Q: What chemical problem does this site pose for a binder?

A: It is a mixed surface. The target is the DNA mismatch repair protein MutS from Mycoplasmatota, perhaps only one domain of it. Its V11, I15, V43 and V47 offer greasy patches that favor nonpolar side chains, but N12 and S16 are polar, and E19, E50 and E54 carry negative charge. A binder has to cover the grease without stranding the polar groups. Everything said here about structure or binding is computed; no laboratory measurement stands behind it.

Q: Here are the two chains, numbered sequentially from the first residue, without a special antibody scheme.
Target: MFCIDLHGYDVNQAISKLEIALFEAQEQGYDMLEIITGNGMGVLKVVVEEYLREGNYEWEIERQGVYLVYLQN
Starting binder, a nanobody: QVQLQESGGGLVQAGGSLRLSCAASGNTSSIILIGWYRQAPGKEREFVAGILGTLPIYADSVKGRFTISRDNAKNTVYLQMNSLKPEDTAVYYCAALLRGSEDTYWGQGTQVTVSS

In silico complex, binder last:
């Protein structure tokens, strides 16, 4: 499973890292991406969810502060 | 490449209002996030507000007092700051993230000073 940890990054850095991870996970043929936001900033949760919604990704909350994205290969 | 130019900073009494503008030029169609950070003396730069796609997002410390908006025809983002407090004193930076870019594009910053 491809995994990224966005904890501690600002909003711009988090989006940039998420964009890169989605591209790389798809290029490497992964079926899923795990995203860790942590429990701190509520804004990271809003940003991740909106980014995934706008991109029409299928995703779910795996556990508090952790997202699982299903990738289409 | 995108260029960002802030304006609207200044000195205001607590409880007052200011409106910041950020004019974007260059490759503006690729912007996926545009908004504002601020940095107070001796503190780290912090996110204030931004527009992700069409969604306004706010830091908790400014919700209900600040409003971000966008005029797409002018490629300009505005930050309406109401009910200003001395702790809002900072240099405010416009920031943009372009699709596919690892780097944030920054403006030069505009000083906001809120006196007691």
């Amino acid at each position: 499973m491809f995994c990224i940890d966005l904890h501690g990054y600002d909003v711009n850095q988090a989006i940039s890292k998420l964009e890169i991870a989605l591209f790389e996970a798809q290029e490497q043929g992964y079926d899923m991406l795990e995203i860790i936001t942590g429990n701190g900033m509520g804004v990271l949760k809003v940003v991740v969810e909106e980014y995934l919604r706008e991109g029409n990704y299928e995703w779910e909350i795996e556990r508090q502060g952790v997202y699982l994205v299903y990738l289409q290969n | 490449q995108v260029q960002l130019q802030e304006s609207g900073g200044g000195l205001v009494q607590a409880g007052g209002s200011l409106r910041l503008s950020c004019a974007a030029s260059g490759n503006t169609s690729s912007i996926i996030l545009i908004g504002w950070y601020r940095q107070a003396p001796g503190k780290e730069r912090e996110f204030v507000a931004g527009i992700l796609g069409t969604l306004p997002i706010y830091a908790d410390s400014v919700k209900g007092r600040f409003t971000i908006s966008r005029d797409n025809a002018k490629n300009t983002v505005y930050l309406q700051m109401n009910s200003l407090k001395p702790e809002d004193t900072a240099v405010y930076y416009c920031a943009a993230l372009l699709r596919g870019s690892e780097d944030t594009y920054w403006g030069q910053g505009t000083q906001v000073t809120v006196s007691s």

A: In the starting model, binder residues L33 (CDR1), L52 and I57 (CDR2) and L97 (CDR3) cover much of the greasy surface. Framework residue Y37 hydrogen-bonds to target D10 and N12, and T104 in CDR3 also hydrogen-bonds to N12. This design is the first baseline.

Q: Take G100F, in CDR3. G100 has no side chain to pack, but its backbone hydrogen-bonds to target E19. Is it true, as my colleague thinks, that this mutant binds more poorly than the baseline?

A: No, it is predicted to bind more strongly, so F100 joins the baseline. The backbone bond to E19 stays, and the new ring packs against E19 and F23. The likely gain is the added nonpolar contact that glycine cannot supply.

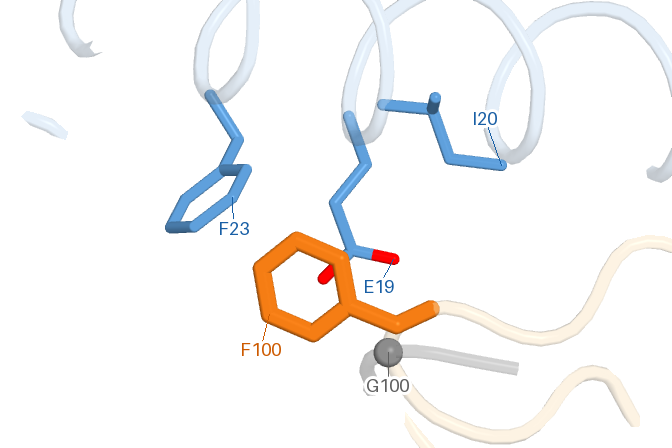
G100F in close-up, with the old side chain in gray, the new one in orange and target residues E19, I20 and F23 in blue. Here and below, any dashes link polar atoms that lie close in one sampled model; the text counts only contacts that most of the models share.

Q: Next, a double mutant in CDR2: L55S with I57N. L55 packs against target E50, and I57 against V47. Would you tag it better, worse or tie?

A: Worse, and by a wide margin in the predictions. The baseline stands. The model gives no reliable placement for this mutant, so its contacts can't be read. Both substitutions swap a greasy side chain for a polar one, which probably suits this surface poorly, but their separate shares are unknown.

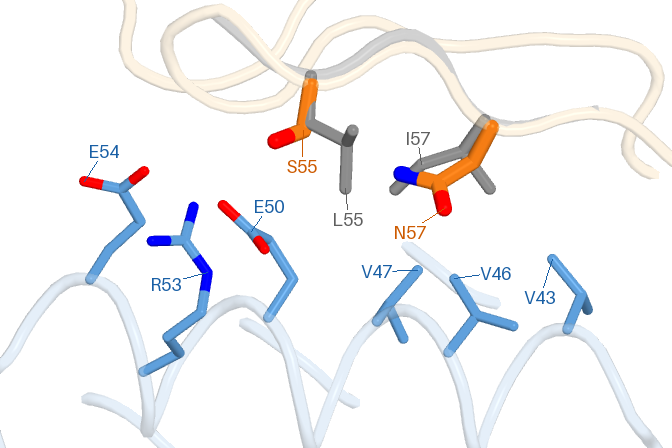
L55S and I57N laid onto the earlier design's pose, near target residues V43, V46, V47, E50, R53 and E54.

Q: Back to CDR3 with F100L. F100 now packs against target E19 and F23 while its backbone bonds to E19. I wonder whether this substitution makes a weaker binder.

A: Not weaker, just equivalent, as predicted. F100 stays in the baseline. L100 keeps the backbone bond and packs against E19, I20 and F23. Leucine is also large and nonpolar, which may be why it can stand in for the ring.

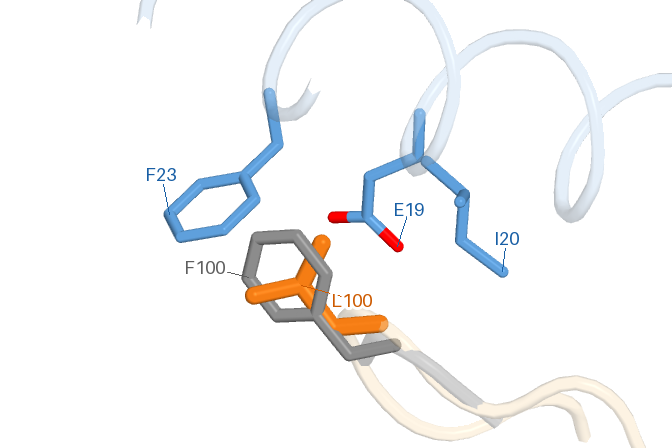
F100L beside target residues E19, I20 and F23.

Q: Consider S101Y with E102W, also in CDR3. The backbone of S101 hydrogen-bonds to target S16, and E102 sits only lightly against S16 and I20. What verdict would you give?

A: Unfavourable; predicted binding drops steeply, and the baseline is unchanged. No dependable pose emerges, so the fate of the S16 bond is unclear. Two small or modest side chains become bulky aromatics, and crowding is a plausible cause, though the pair can't be separated.

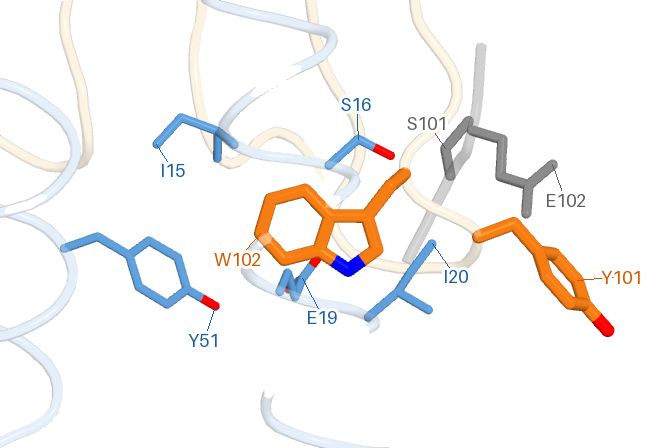
S101Y and E102W laid onto the earlier design's pose, near target residues I15, S16, E19, I20 and Y51.

Q: Now I32P in CDR1 with S101A in CDR3. I32 grazes target I15 and E19; S101 holds S16 through its backbone. My colleague thinks this mutant binds more poorly than the baseline. Is that true?

A: Yes, your colleague is right about the prediction, and the loss is large. The baseline carries on unaltered. A101 keeps the backbone bond to S16, while P32 has no lasting contact with the target. Proline restricts the backbone, so I32P is the likelier culprit, but no single mutant here proves it.

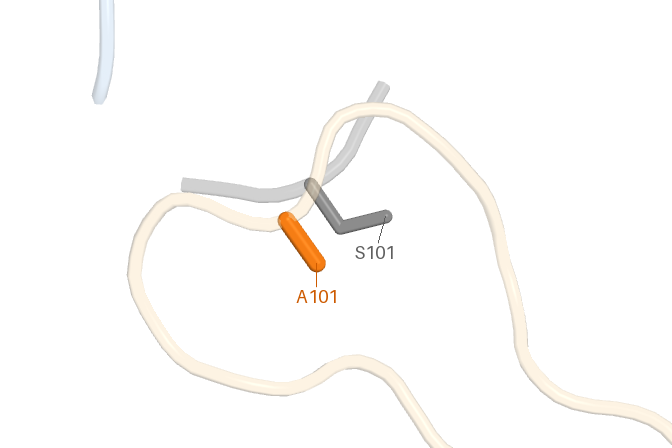
S101A in close-up, with no target residue near enough to be drawn.

Q: What about T54K in CDR2? Binder T54 makes no lasting contact with the target. Better, worse or tie?

A: Tie, by the predictions, and T54 is retained. K54 makes no lasting contact either. Lysine's positive charge could in principle suit the acidic target residues, but with no contact formed, there is little reason to expect a change.

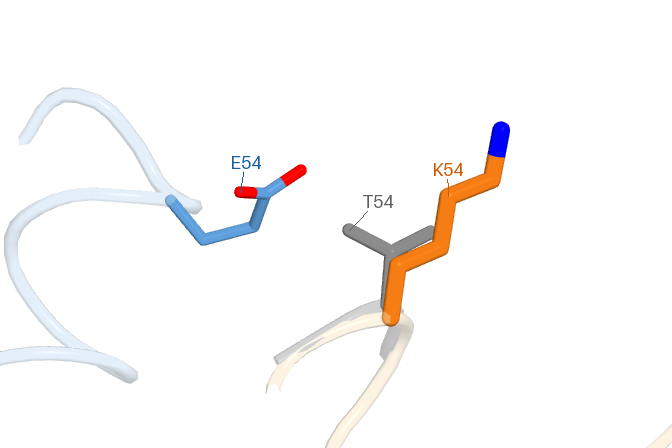
T54K on the binder, with target residue E54.

Q: The next mutant combines L55F in CDR2 with L97P in CDR3. L55 packs against target E50; L97 covers N12, I15 and S16. Do these substitutions make a weaker binder?

A: Yes, a weaker binder is predicted, so neither is kept. F55 reaches V46 as well as E50, but P97 touches only N12, and T104 loses its hydrogen bond to N12. Binder residues I32 and L33 pick up I15, evidently without making up the difference. Proline's smaller nonpolar surface may explain the loss, though the two substitutions came together.

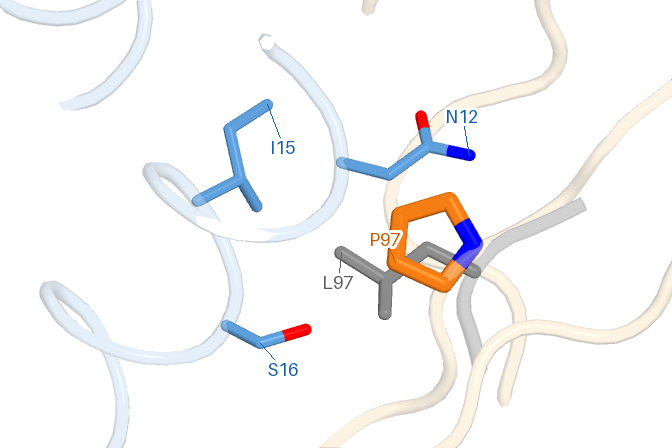
L97P beside target residues N12, I15 and S16.

Q: I57L is a subtle one: the same atoms, branched differently. I57 packs against target V47. What is your verdict?

A: Unfavourable; predicted binding goes down, and I57 remains. L57 still packs against V47, and the only other shift is L33 trading V11 for I15. Those contacts don't account for the loss. A difference in side-chain shape is possible, but unproven.

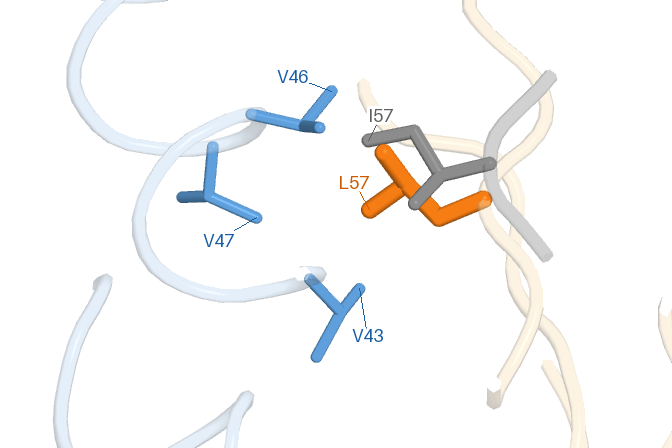
I57L beside target residues V43, V46 and V47.

Q: A95T adds a little bulk and a hydroxyl at the base of CDR3. A95 comes close to target N12 without really packing. Is my colleague right that this mutant binds more poorly than the baseline?

A: No, binding is predicted to be comparable, and A95 stays in place. T95 has the same light touch on N12. Elsewhere, L33 swaps V11 for I15, Y37 loses a bond to the backbone of V11, and F47 loses V43. Why those losses cost nothing overall is not clear from the contacts.

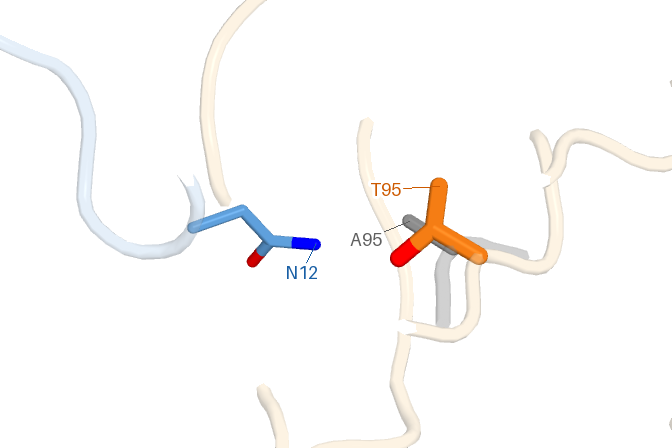
A95T beside target residue N12.

Q: L33P puts proline into CDR1, where L33 packs against target V11 and N12. Which tag: better, worse or tie?

A: Worse, and severely so in the predictions; L33 is kept. The mutant has no trustworthy pose from which to read contacts. Proline offers less nonpolar surface than leucine and stiffens the loop, and either could be to blame.

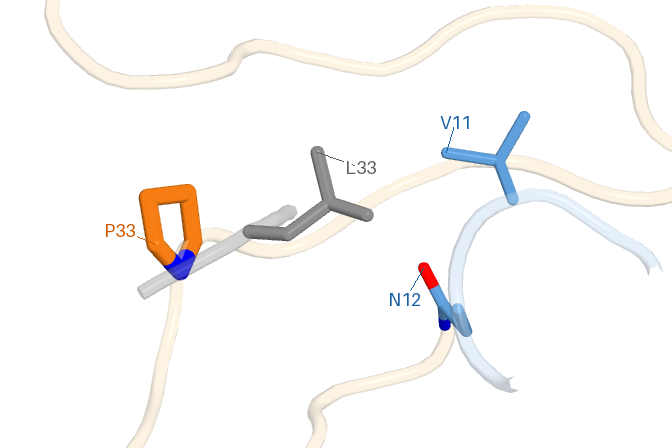
L33P beside target residues V11 and N12.

Q: Now I32K in CDR1 with L52S in CDR2. I32 lightly touches target I15 and E19, while L52 packs against V47 and E50. Might this make a weaker binder?

A: Yes, a much weaker one is predicted, and the baseline holds. Its placement is too uncertain to list contacts. Both changes remove nonpolar side chains beside greasy target residues, a probable cost that lysine's possible attraction to E19 does not rescue. Their individual effects remain unknown.

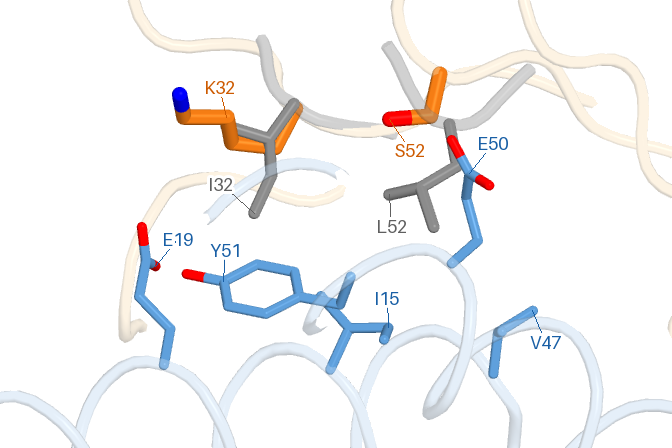
I32K and L52S laid onto the earlier design's pose, near target residues I15, E19, V47, E50 and Y51.

Q: F100G with T104E revisits CDR3. F100 packs against target E19 and F23 and bonds to E19 through its backbone; T104 hydrogen-bonds to N12. What verdict would you give?

A: Unfavourable; predicted binding falls sharply, and both old residues stay. G100 keeps its backbone bond but loses the packing, while E104 only brushes N12 and Q13. Losing the ring's contacts and the N12 bond together fits the result, though the shares can't be assigned.

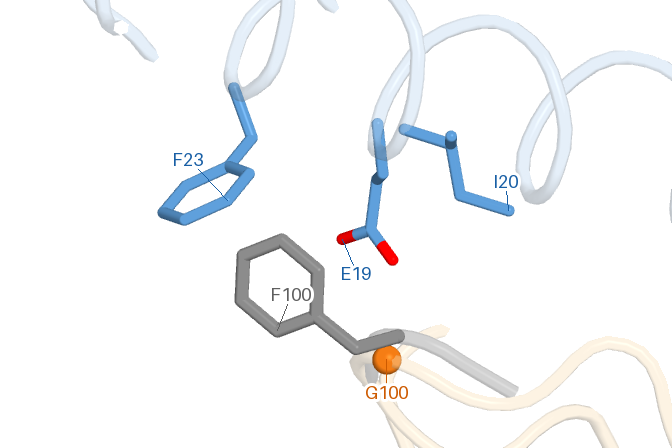
F100G beside target residues E19, I20 and F23.

Q: L33S and L97H change two leucines at once. L33 packs against target V11 and N12, and L97 against N12, I15 and S16. Is it true that this mutant binds more poorly than the baseline?

A: Yes, far more poorly, according to the predictions. The leucines stay. The modelled pose is too unsure to interpret. Serine and histidine are more polar than leucine, so reduced greasy contact is the likely trouble, with no way to divide the blame.

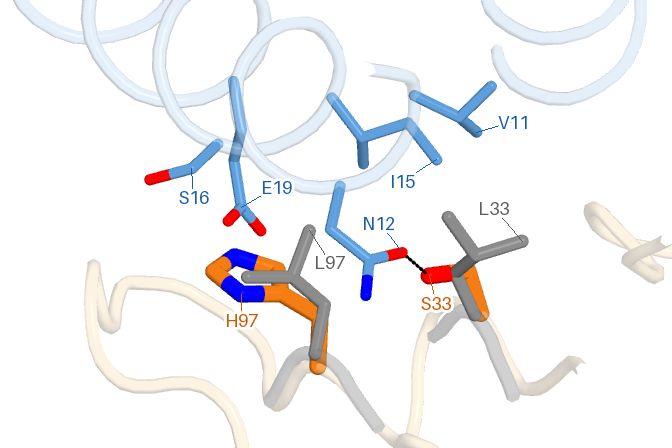
L33S and L97H beside target residues V11, N12, I15, S16 and E19.

Q: F100Q keeps some length but swaps the ring for a polar amide. F100 packs against target E19 and F23, with its backbone bonded to E19. Better, worse or tie?

A: Worse, by prediction, so F100 is retained. Q100 keeps the backbone bond and its packing against E19 but loses F23, while L33 gains I15. A polar side chain probably makes poorer use of this spot than a large nonpolar one.

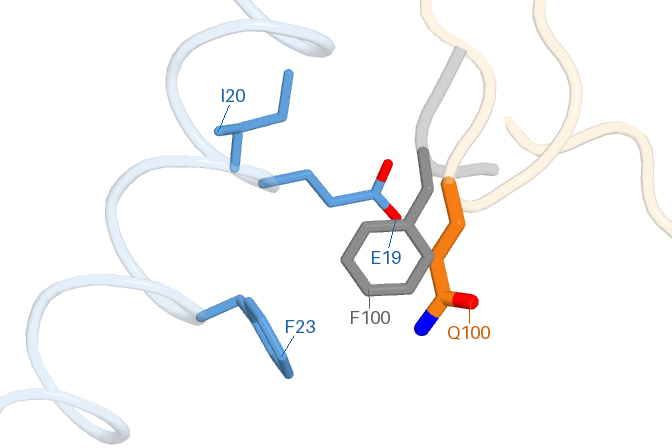
F100Q beside target residues E19, I20 and F23.

Q: L52F enlarges a CDR2 side chain that packs against target V47 and E50. Does it make the binder weaker?

A: Not weaker; stronger, in fact, as modelled. F52 enters the baseline alongside F100. It reaches I15, V47, E50 and Y51, and R99 gains a hydrogen bond to Y51. I57 gives up V47 and F100 gives up F23, but the larger aromatic surface at position 52 plausibly outweighs that.

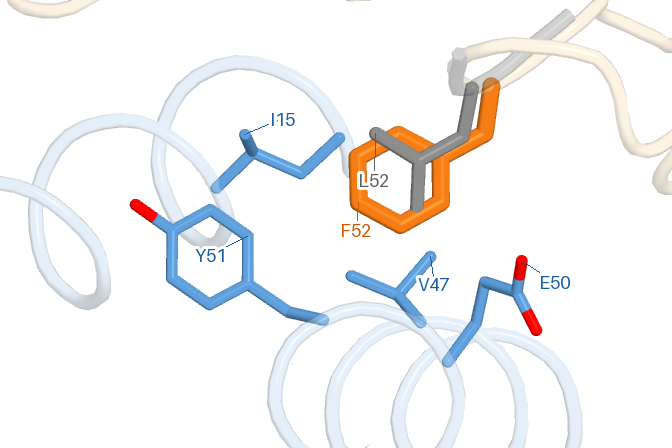
L52F beside target residues I15, V47, E50 and Y51.

Q: Then L33F in CDR1 with G53L in CDR2. L33 now packs against target N12 and I15; G53 has no lasting contact. Your verdict?

A: Favourable; predicted binding goes up, and both substitutions are adopted. F33 packs against I15, and L53 packs against E50 and E54. Y37 loses its bond to D10, and R99 its bond to Y51. New nonpolar contact from L53 is a reasonable explanation, but L33F may contribute too.

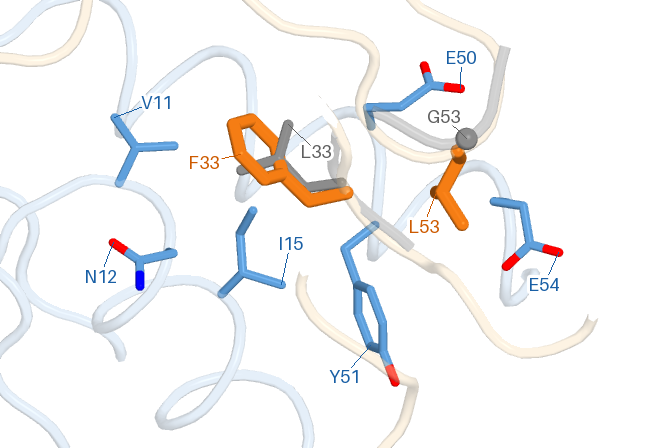
L33F and G53L beside target residues V11, N12, I15, E50, Y51 and E54.

Q: Where does that leave the design?

A: This last baseline is the overall best, carrying L33F, L52F, G53L and G100F. It is predicted to bind far more strongly than the start.
Final binder: QVQLQESGGGLVQAGGSLRLSCAASGNTSSIIFIGWYRQAPGKEREFVAGIFLTLPIYADSVKGRFTISRDNAKNTVYLQMNSLKPEDTAVYYCAALLRFSEDTYWGQGTQVTVSS

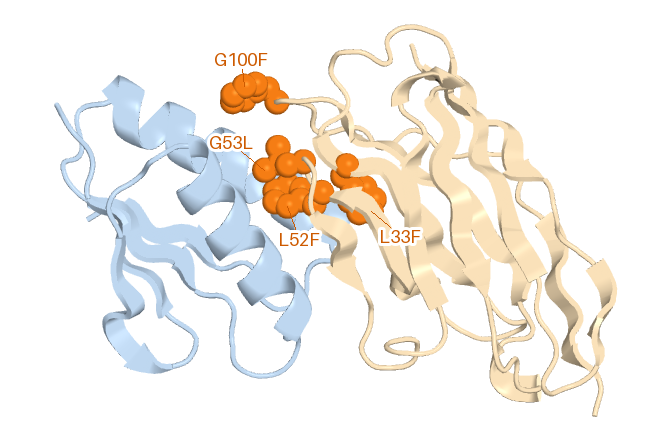
The whole final complex, with the target in pale blue, the binder in pale orange and the side chains that differ from the start as orange spheres.

Q: What, then, does this target want from a binder?

A: The predictions favor broad nonpolar cover with a few polar anchors. Position 52 is the clearest case: phenylalanine beats leucine there, bridging target I15, V47, E50 and Y51. Position 100 wants a large nonpolar side chain; phenylalanine and leucine tie, while glutamine is worse. Position 57 favors isoleucine over even leucine.

At position 33, keep a large nonpolar residue and avoid proline; phenylalanine is promising but was only tried with L53. Leucine at 97 looks valuable, since both mutants that replaced it lost ground, though each carried a second change. The same doubt covers polar residues at 32 and 55, proline at 32, bulky aromatics at 101 and 102, and glutamate at 104.

For anchors, the final model keeps Y37 and T104 bonded to target N12, the backbones of F100 and S101 bonded to E19 and S16, and a salt bridge from R99 to E19. Positions 54 and 95 tolerate the changes tried but offer no predicted gain.